Recognition of the Obg OCT domain by a nanobody

A protein surface that mixes charged side chains, hydrophobic patches and exposed strand backbone poses a problem of compensation: a binder must cover the nonpolar groups while replacing the hydrogen bonds that polar groups lose with water. The target here was such a site on the OCT domain of the GTPase Obg from Dictyoglomus thermophilum. All structures and binding outcomes below came from computational prediction rather than measurement.

Target sequence: IQETKEGRVETEEIPEVIREKDLWILKDKKTESLANKLDLYNPQAFSYFSNYIKRRGIIKLINRAKVKDGEKIKIGDYIFKYNA

Starting nanobody: EVQLVESGGGVVQPGRSLRLSCAASGFTITDNLMHWVRQAPGKGLEWIGNIVDRTTIKYNPSLKSLVTISRDDSTNTLYLQMNSLRAEDTAIYYCARRRLPSLRYFNSGGSYLYWGKGTLVTVSS

Backbone model:
Amino acid sequence: IQETKEGRVETEEIPEVIREKDLWILKDKKTESLANKLDLYNPQAFSYFSNYIKRRGIIKLINRAKVKDGEKIKIGDYIFKYNA
Amino acid sequence: EVQLVESGGGVVQPGRSLRLSCAASGFTITDNLMHWVRQAPGKGLEWIGNIVDRTTIKYNPSLKSLVTISRDDSTNTLYLQMNSLRAEDTAIYYCARRRLPSLRYFNSGGSYLYWGKGTLVTVSS
């Protein structure tokens, strides 16, 4: 019993962080879509989103990419500071 | 010292265009969410739009066709281009700064806005 079709050219997206100039970009459609649906300048929405990205392993991914203090990360339409 | 200084206001005729500037010092505009807001005489604050990077710019839907927000990273300056000005566009125009949210501290950046002093635009014949 397969829940996805065999033989698709594309597989499920694996989150990744890429560097473009002075900006890191998260490539993960689920996380980007969630961010764009929320007002992340609202503390409740931000708290919800923060828990989501922790559970999804996005913070660990950012750490493995060695994003440094003061650098910026774009997720969907939002840019975040990474402060140590 | 954080400062925001708007300029480029003045008296203009209806139908003309005008570009406002917001010179920032004490912080880097590319590390912040920057807004344009206006207040017409006797009215409340009206949000015009904001910019967080070159490809992520949001506008008040009622003003979207009349304004363009941009910035020059090398001069740390925010711009507001206004076209086809009308008498109802007479207002004090402010730029404002909001801190970006932080993933490390899980801080939304708060709701605090740092405001400039404003520049007056009067659209009159």

Numbering is sequential along each chain and follows no antibody scheme. Initially, the binder's CDR1 and CDR2 loops formed salt bridges with target Lys72, Lys74 and Lys81, while CDR3 paired with the backbone of Lys81 and lay against target Tyr41, Phe46 and Phe80. Each design was made from, and compared with, the best so far, called the incumbent.

1. R54P with Y105R gave a predicted gain and became the incumbent. Binder Arg105 kept the tyrosine's hydrogen bond to the backbone of target Ala84, but packed against that residue instead of Asn83. Binder position 54 had no persistent contact before or after. Proline may have stiffened CDR2, although neither substitution was tested alone.

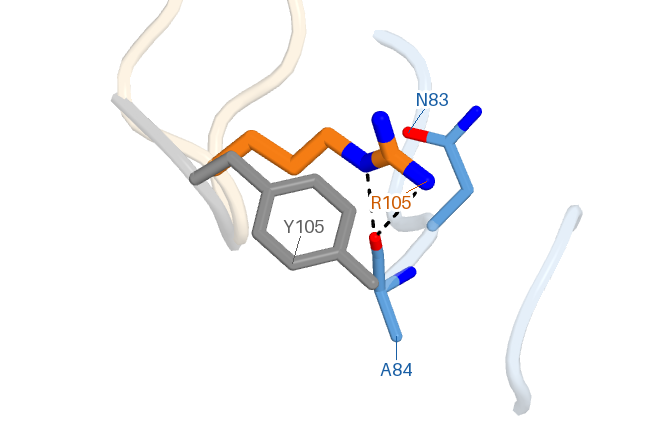
Y105R beside target Asn83 and Ala84, with the old side chain gray, the new one orange and target residues blue. Dashes in these pictures mark polar contacts in a single prediction; the description keeps to bonds found in a majority of the models.

2. D31E with D53S ranked lower and was discarded. Binder Asp31 had formed salt bridges with target Lys72 and Lys81, which the longer Glu31 only grazed. Binder Ser53 hydrogen-bonded to target Asp22, giving up the aspartate's contacts with Lys74 and Ile79. Conserving the charge at position 31 did not conserve its ion pairs.

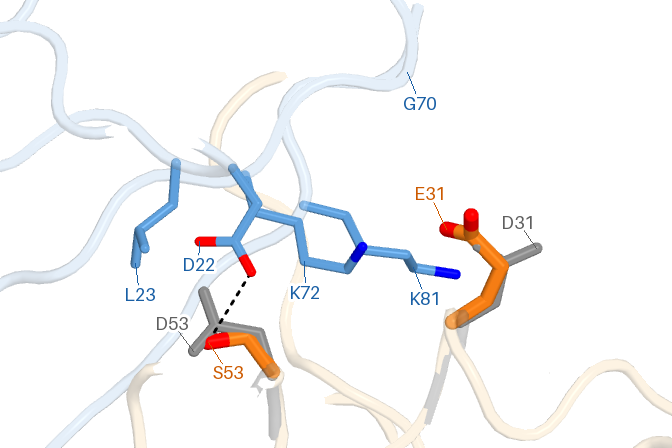
D53S and D31E near target Asp22, Lys72 and Lys81, with the old binder laid onto the new pose.

3. T30Y with S108F left the ranking essentially unchanged, and the incumbent stood. Binder Tyr30 added packing on target Lys72 and a bond to the Asp22 backbone, while binder Phe108 spread beyond target Phe46 onto Tyr41, Asn42 and Pro43. The loss of salt bridges to target Lys72 and Asp77 may have offset the wider coverage.

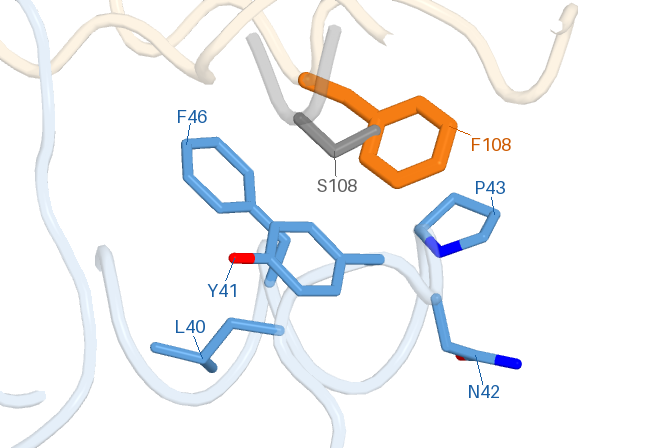
S108F with target Tyr41, Asn42, Pro43 and Phe46.

4. S102N produced a slightly better predicted binder and was carried forward. Asparagine kept serine's hydrogen bond to the backbone of target Asn83 and traded the bond to its side chain for packing on Lys81. Binder Leu103 also reached target Phe46. These additions apparently just outweighed contacts lost elsewhere in CDR3.

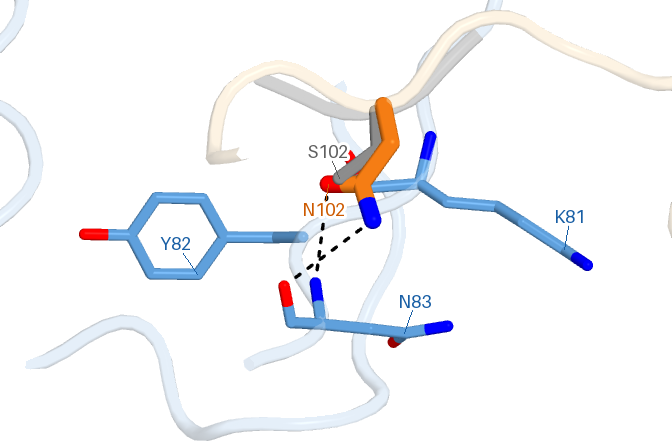
S102N with target Lys81, Tyr82 and Asn83.

5. T56R with F106S caused a large predicted loss and was rejected. Binder Arg56 lay against target Leu23, abandoning threonine's contacts with Lys74 and Asp77, and binder Ser106 scarcely reached target Ser50, where phenylalanine had packed. Salt bridges to target Lys72 and Lys74 disappeared. A new positive charge near these lysines may have displaced CDR2.

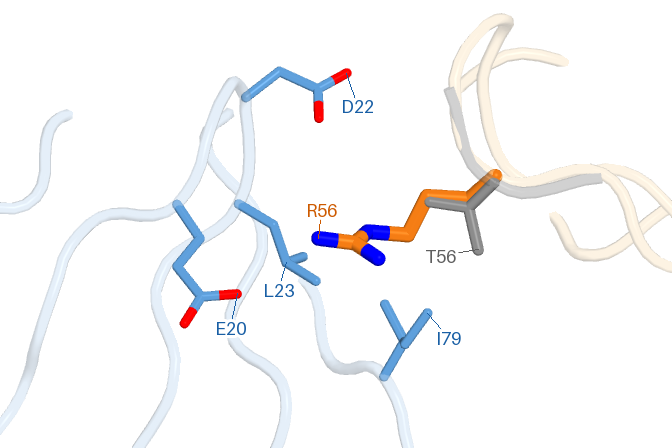
T56R near target Glu20, Asp22, Leu23 and Ile79, with the old binder laid onto the new pose.

6. With T30W, D31Y and T55D, the modelled interface deteriorated, so the incumbent remained. Both aromatic rings packed on target Lys72, but neutral Tyr31 could not preserve the binder's salt bridge there. Target Lys74 lost its bonds to binder positions 53 and 55. The added packing seemingly did not repay the lost polar interactions.

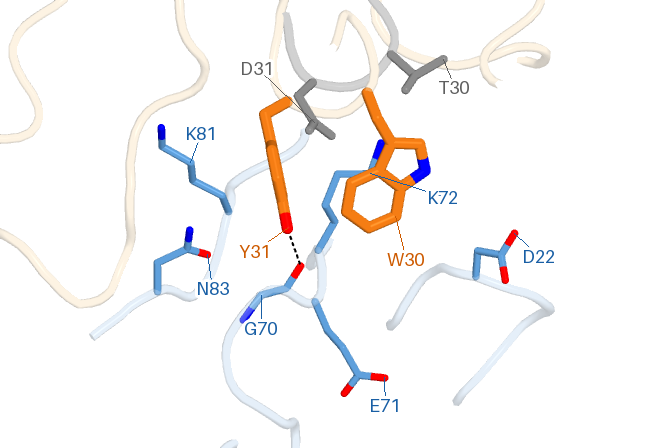
D31Y and T30W with target Asp22, Gly70, Lys72 and Lys81.

7. K58Y, N102D and L103V together ranked far lower and were dropped. In the incumbent, binder Lys58 had paired with target Asp77, while binder Asn102 and Leu103 had held the strand around target Lys81, the leucine packing on Phe46, Ile73 and Phe80. The new complex could not be placed reliably, so its contacts offered no explanation.

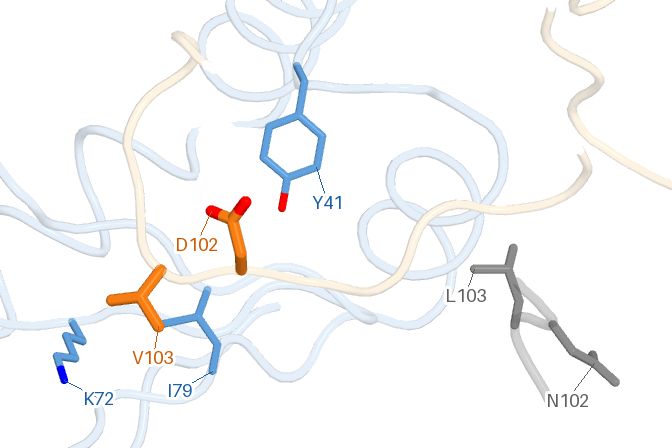
L103V and N102D with target Tyr41, Lys72 and Ile79, the old binder laid onto the new pose.

8. D31W with S108Y made a much poorer predicted binder, which was set aside. Binder Trp31 exchanged the salt bridge for packing on target Leu23, Lys72 and Ile79, and neighboring binder Thr30 lost its backbone bond to Lys72. Binder Tyr108 covered much the same patch as phenylalanine in design 3, which cast suspicion on the tryptophan without isolating it.

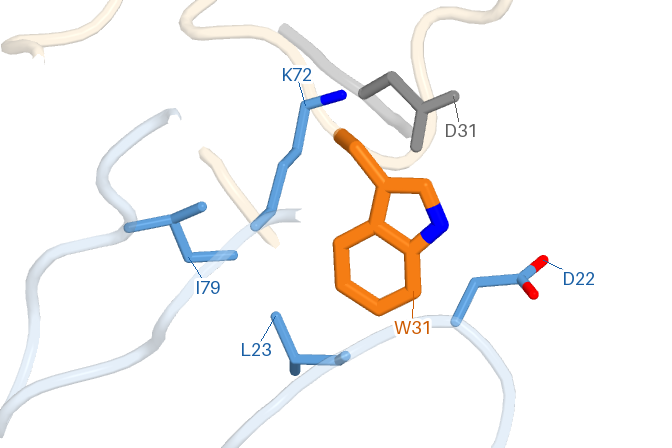
D31W near target Leu23, Lys72 and Ile79, with the old binder laid onto the new pose.

9. T55D with the reversion N102S ranked about level and was not adopted. Despite its complementary charge, binder Asp55 only brushed target Lys74, to which threonine had hydrogen-bonded. Binder Ser102 recovered its bond to the side chain of target Asn83, and other CDR3 contacts returned, perhaps in compensation.

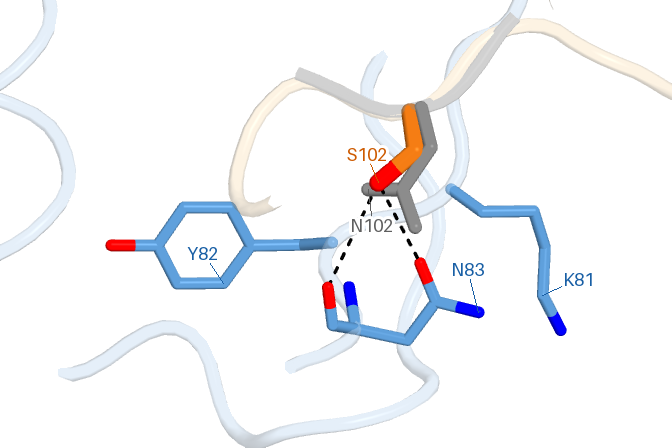
N102S with target Lys81, Tyr82 and Asn83.

10. D53T, T55S and R104G improved the modelled interface and together defined a new incumbent. The pose shifted: CDR2 released target Lys74, and binder Thr53 and Ser55 both hydrogen-bonded to target Asp22. Hydroxyl donors plausibly suited this carboxylate, which an aspartate would repel. Binder Gly104 surrendered arginine's packing and its salt bridge to target Asp69, but may have let CDR3 adjust. The individual contributions were not separated.

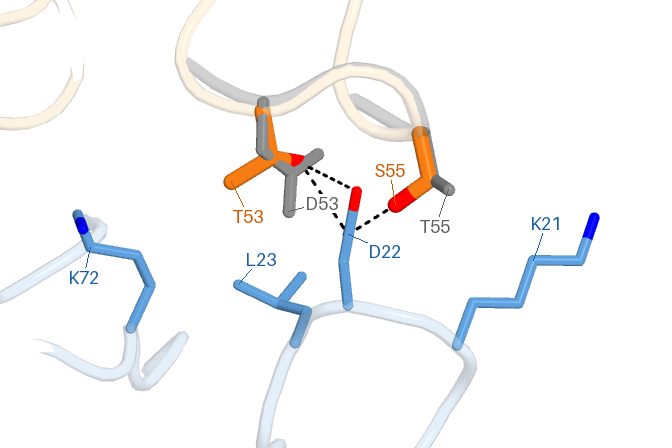
D53T and T55S near target Lys21, Asp22, Leu23 and Lys72, with the old binder laid onto the new pose.

11. T56S, F106G and S108P brought no appreciable predicted change and were not kept. Binder Ser56 largely lost contact with target Ile79 and binder Gly106 had no lasting partner, whereas binder Pro108 settled against target Phe46. The binder's Phe106 ring therefore appeared dispensable in this setting.

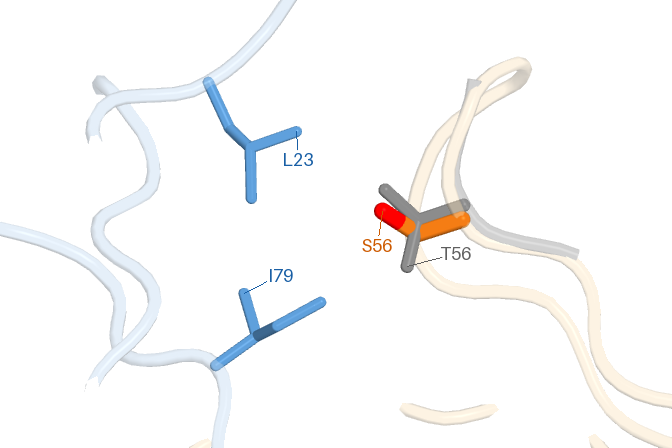
T56S with target Leu23 and Ile79.

12. T53Y with F106D ranked alongside the incumbent, which stayed. Binder Tyr53 still packed on target Asp22 and Lys72 but bonded to the Asp22 backbone, while binder Asp106 rested on target Asn83. New packing by binder Pro54 may have balanced contacts lost by Thr30 and Ser55.

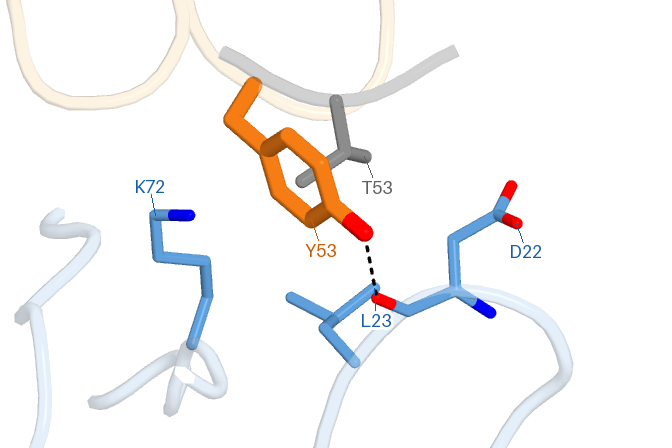
T53Y with target Asp22, Leu23 and Lys72.

13. P54Q gave a comparable predicted binder and was not retained. Binder Gln54 bonded to target Asp22 through its backbone, which, unlike proline's, can donate a hydrogen bond. Against this, binder Asp31 lost its salt bridge with target Lys72, and binder Thr56 left target Ile79.

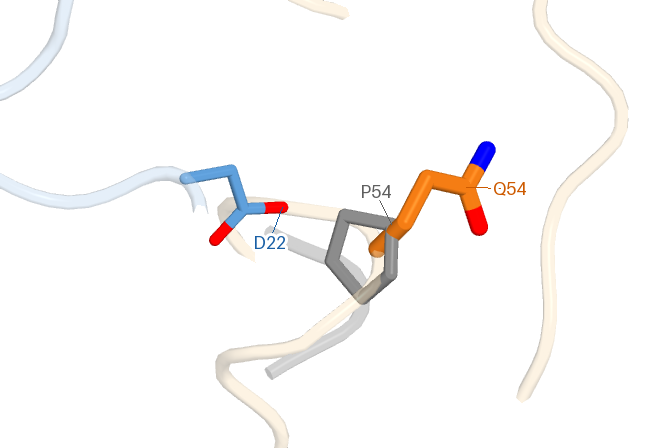
P54Q with target Asp22.

14. T53S, R98Q and P101L resulted in a predicted loss and were discarded. Binder Ser53 kept the hydrogen bond to target Asp22 without threonine's packing, and binder Gln98 still lay on target Tyr41. Binder Leu101 preserved proline's contacts and added target Leu40 and Tyr78. Looser CDR2 packing or the loss of proline's rigidity may have outweighed that broader reach.

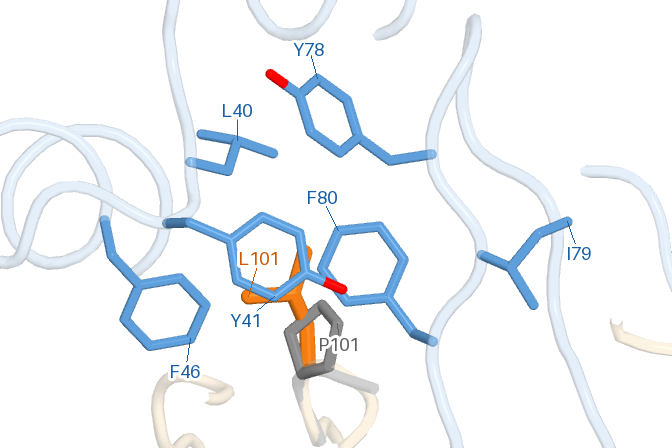
P101L with target Leu40, Tyr41, Phe46, Tyr78 and Phe80.

15. S55K ranked slightly lower, leaving the incumbent in place. Lysine kept the backbone bond to target Asp22 but replaced serine's side-chain hydrogen bond with packing alone, forming no salt bridge. The missing hydroxyl, or the nearby positive charge of target Lys21, could explain the small penalty.

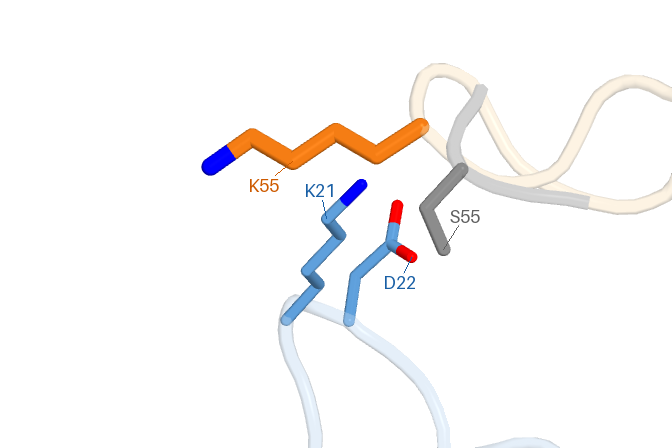
S55K with target Lys21 and Asp22.

Design 10 was the best overall, carrying D53T, R54P, T55S, S102N, R104G and Y105R. It ranked far higher than the starting nanobody, and its interface was predicted with confidence.

Final nanobody: EVQLVESGGGVVQPGRSLRLSCAASGFTITDNLMHWVRQAPGKGLEWIGNIVTPSTIKYNPSLKSLVTISRDDSTNTLYLQMNSLRAEDTAIYYCARRRLPNLGRFNSGGSYLYWGKGTLVTVSS

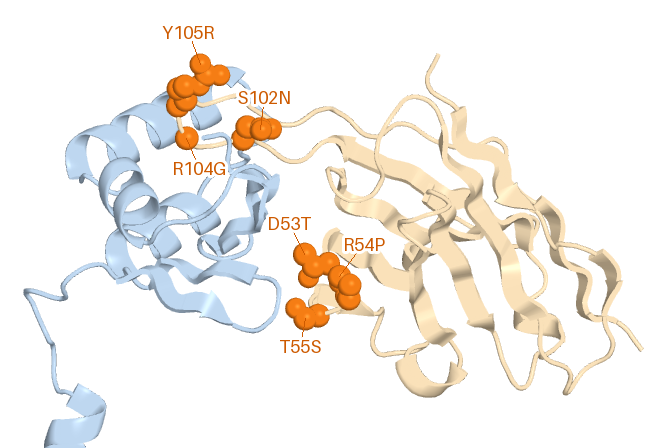
The final complex, with the target pale blue, the binder pale orange and side chains that differ from the start as orange spheres.

The predictions favored a binder whose CDR3 paired with the backbone of target Lys81 and Asn83 while covering the adjacent hydrophobic surface. Binder Pro101 lay against target Tyr41, Phe46 and Phe80, binder Leu103 against target Ile53 and Phe80, and binder Arg105 against target Ala84. Asparagine at binder position 102 supplied the only predicted gain traced to a single substitution, a slight one. In CDR2, the favored pose placed the small hydroxyl side chains of Thr53 and Ser55 on target Asp22. In CDR1, it paired the short carboxylate of Asp31 with target Lys72 and Lys81.

The predictions disfavored lysine at binder position 55 mildly, and more clearly every design that replaced binder Asp31, Pro101 or Leu103 or introduced Arg56, although those substitutions always came with others. Extra aromatic bulk at binder positions 30, 31 and 108 widened the contact, but no design carrying it ranked higher.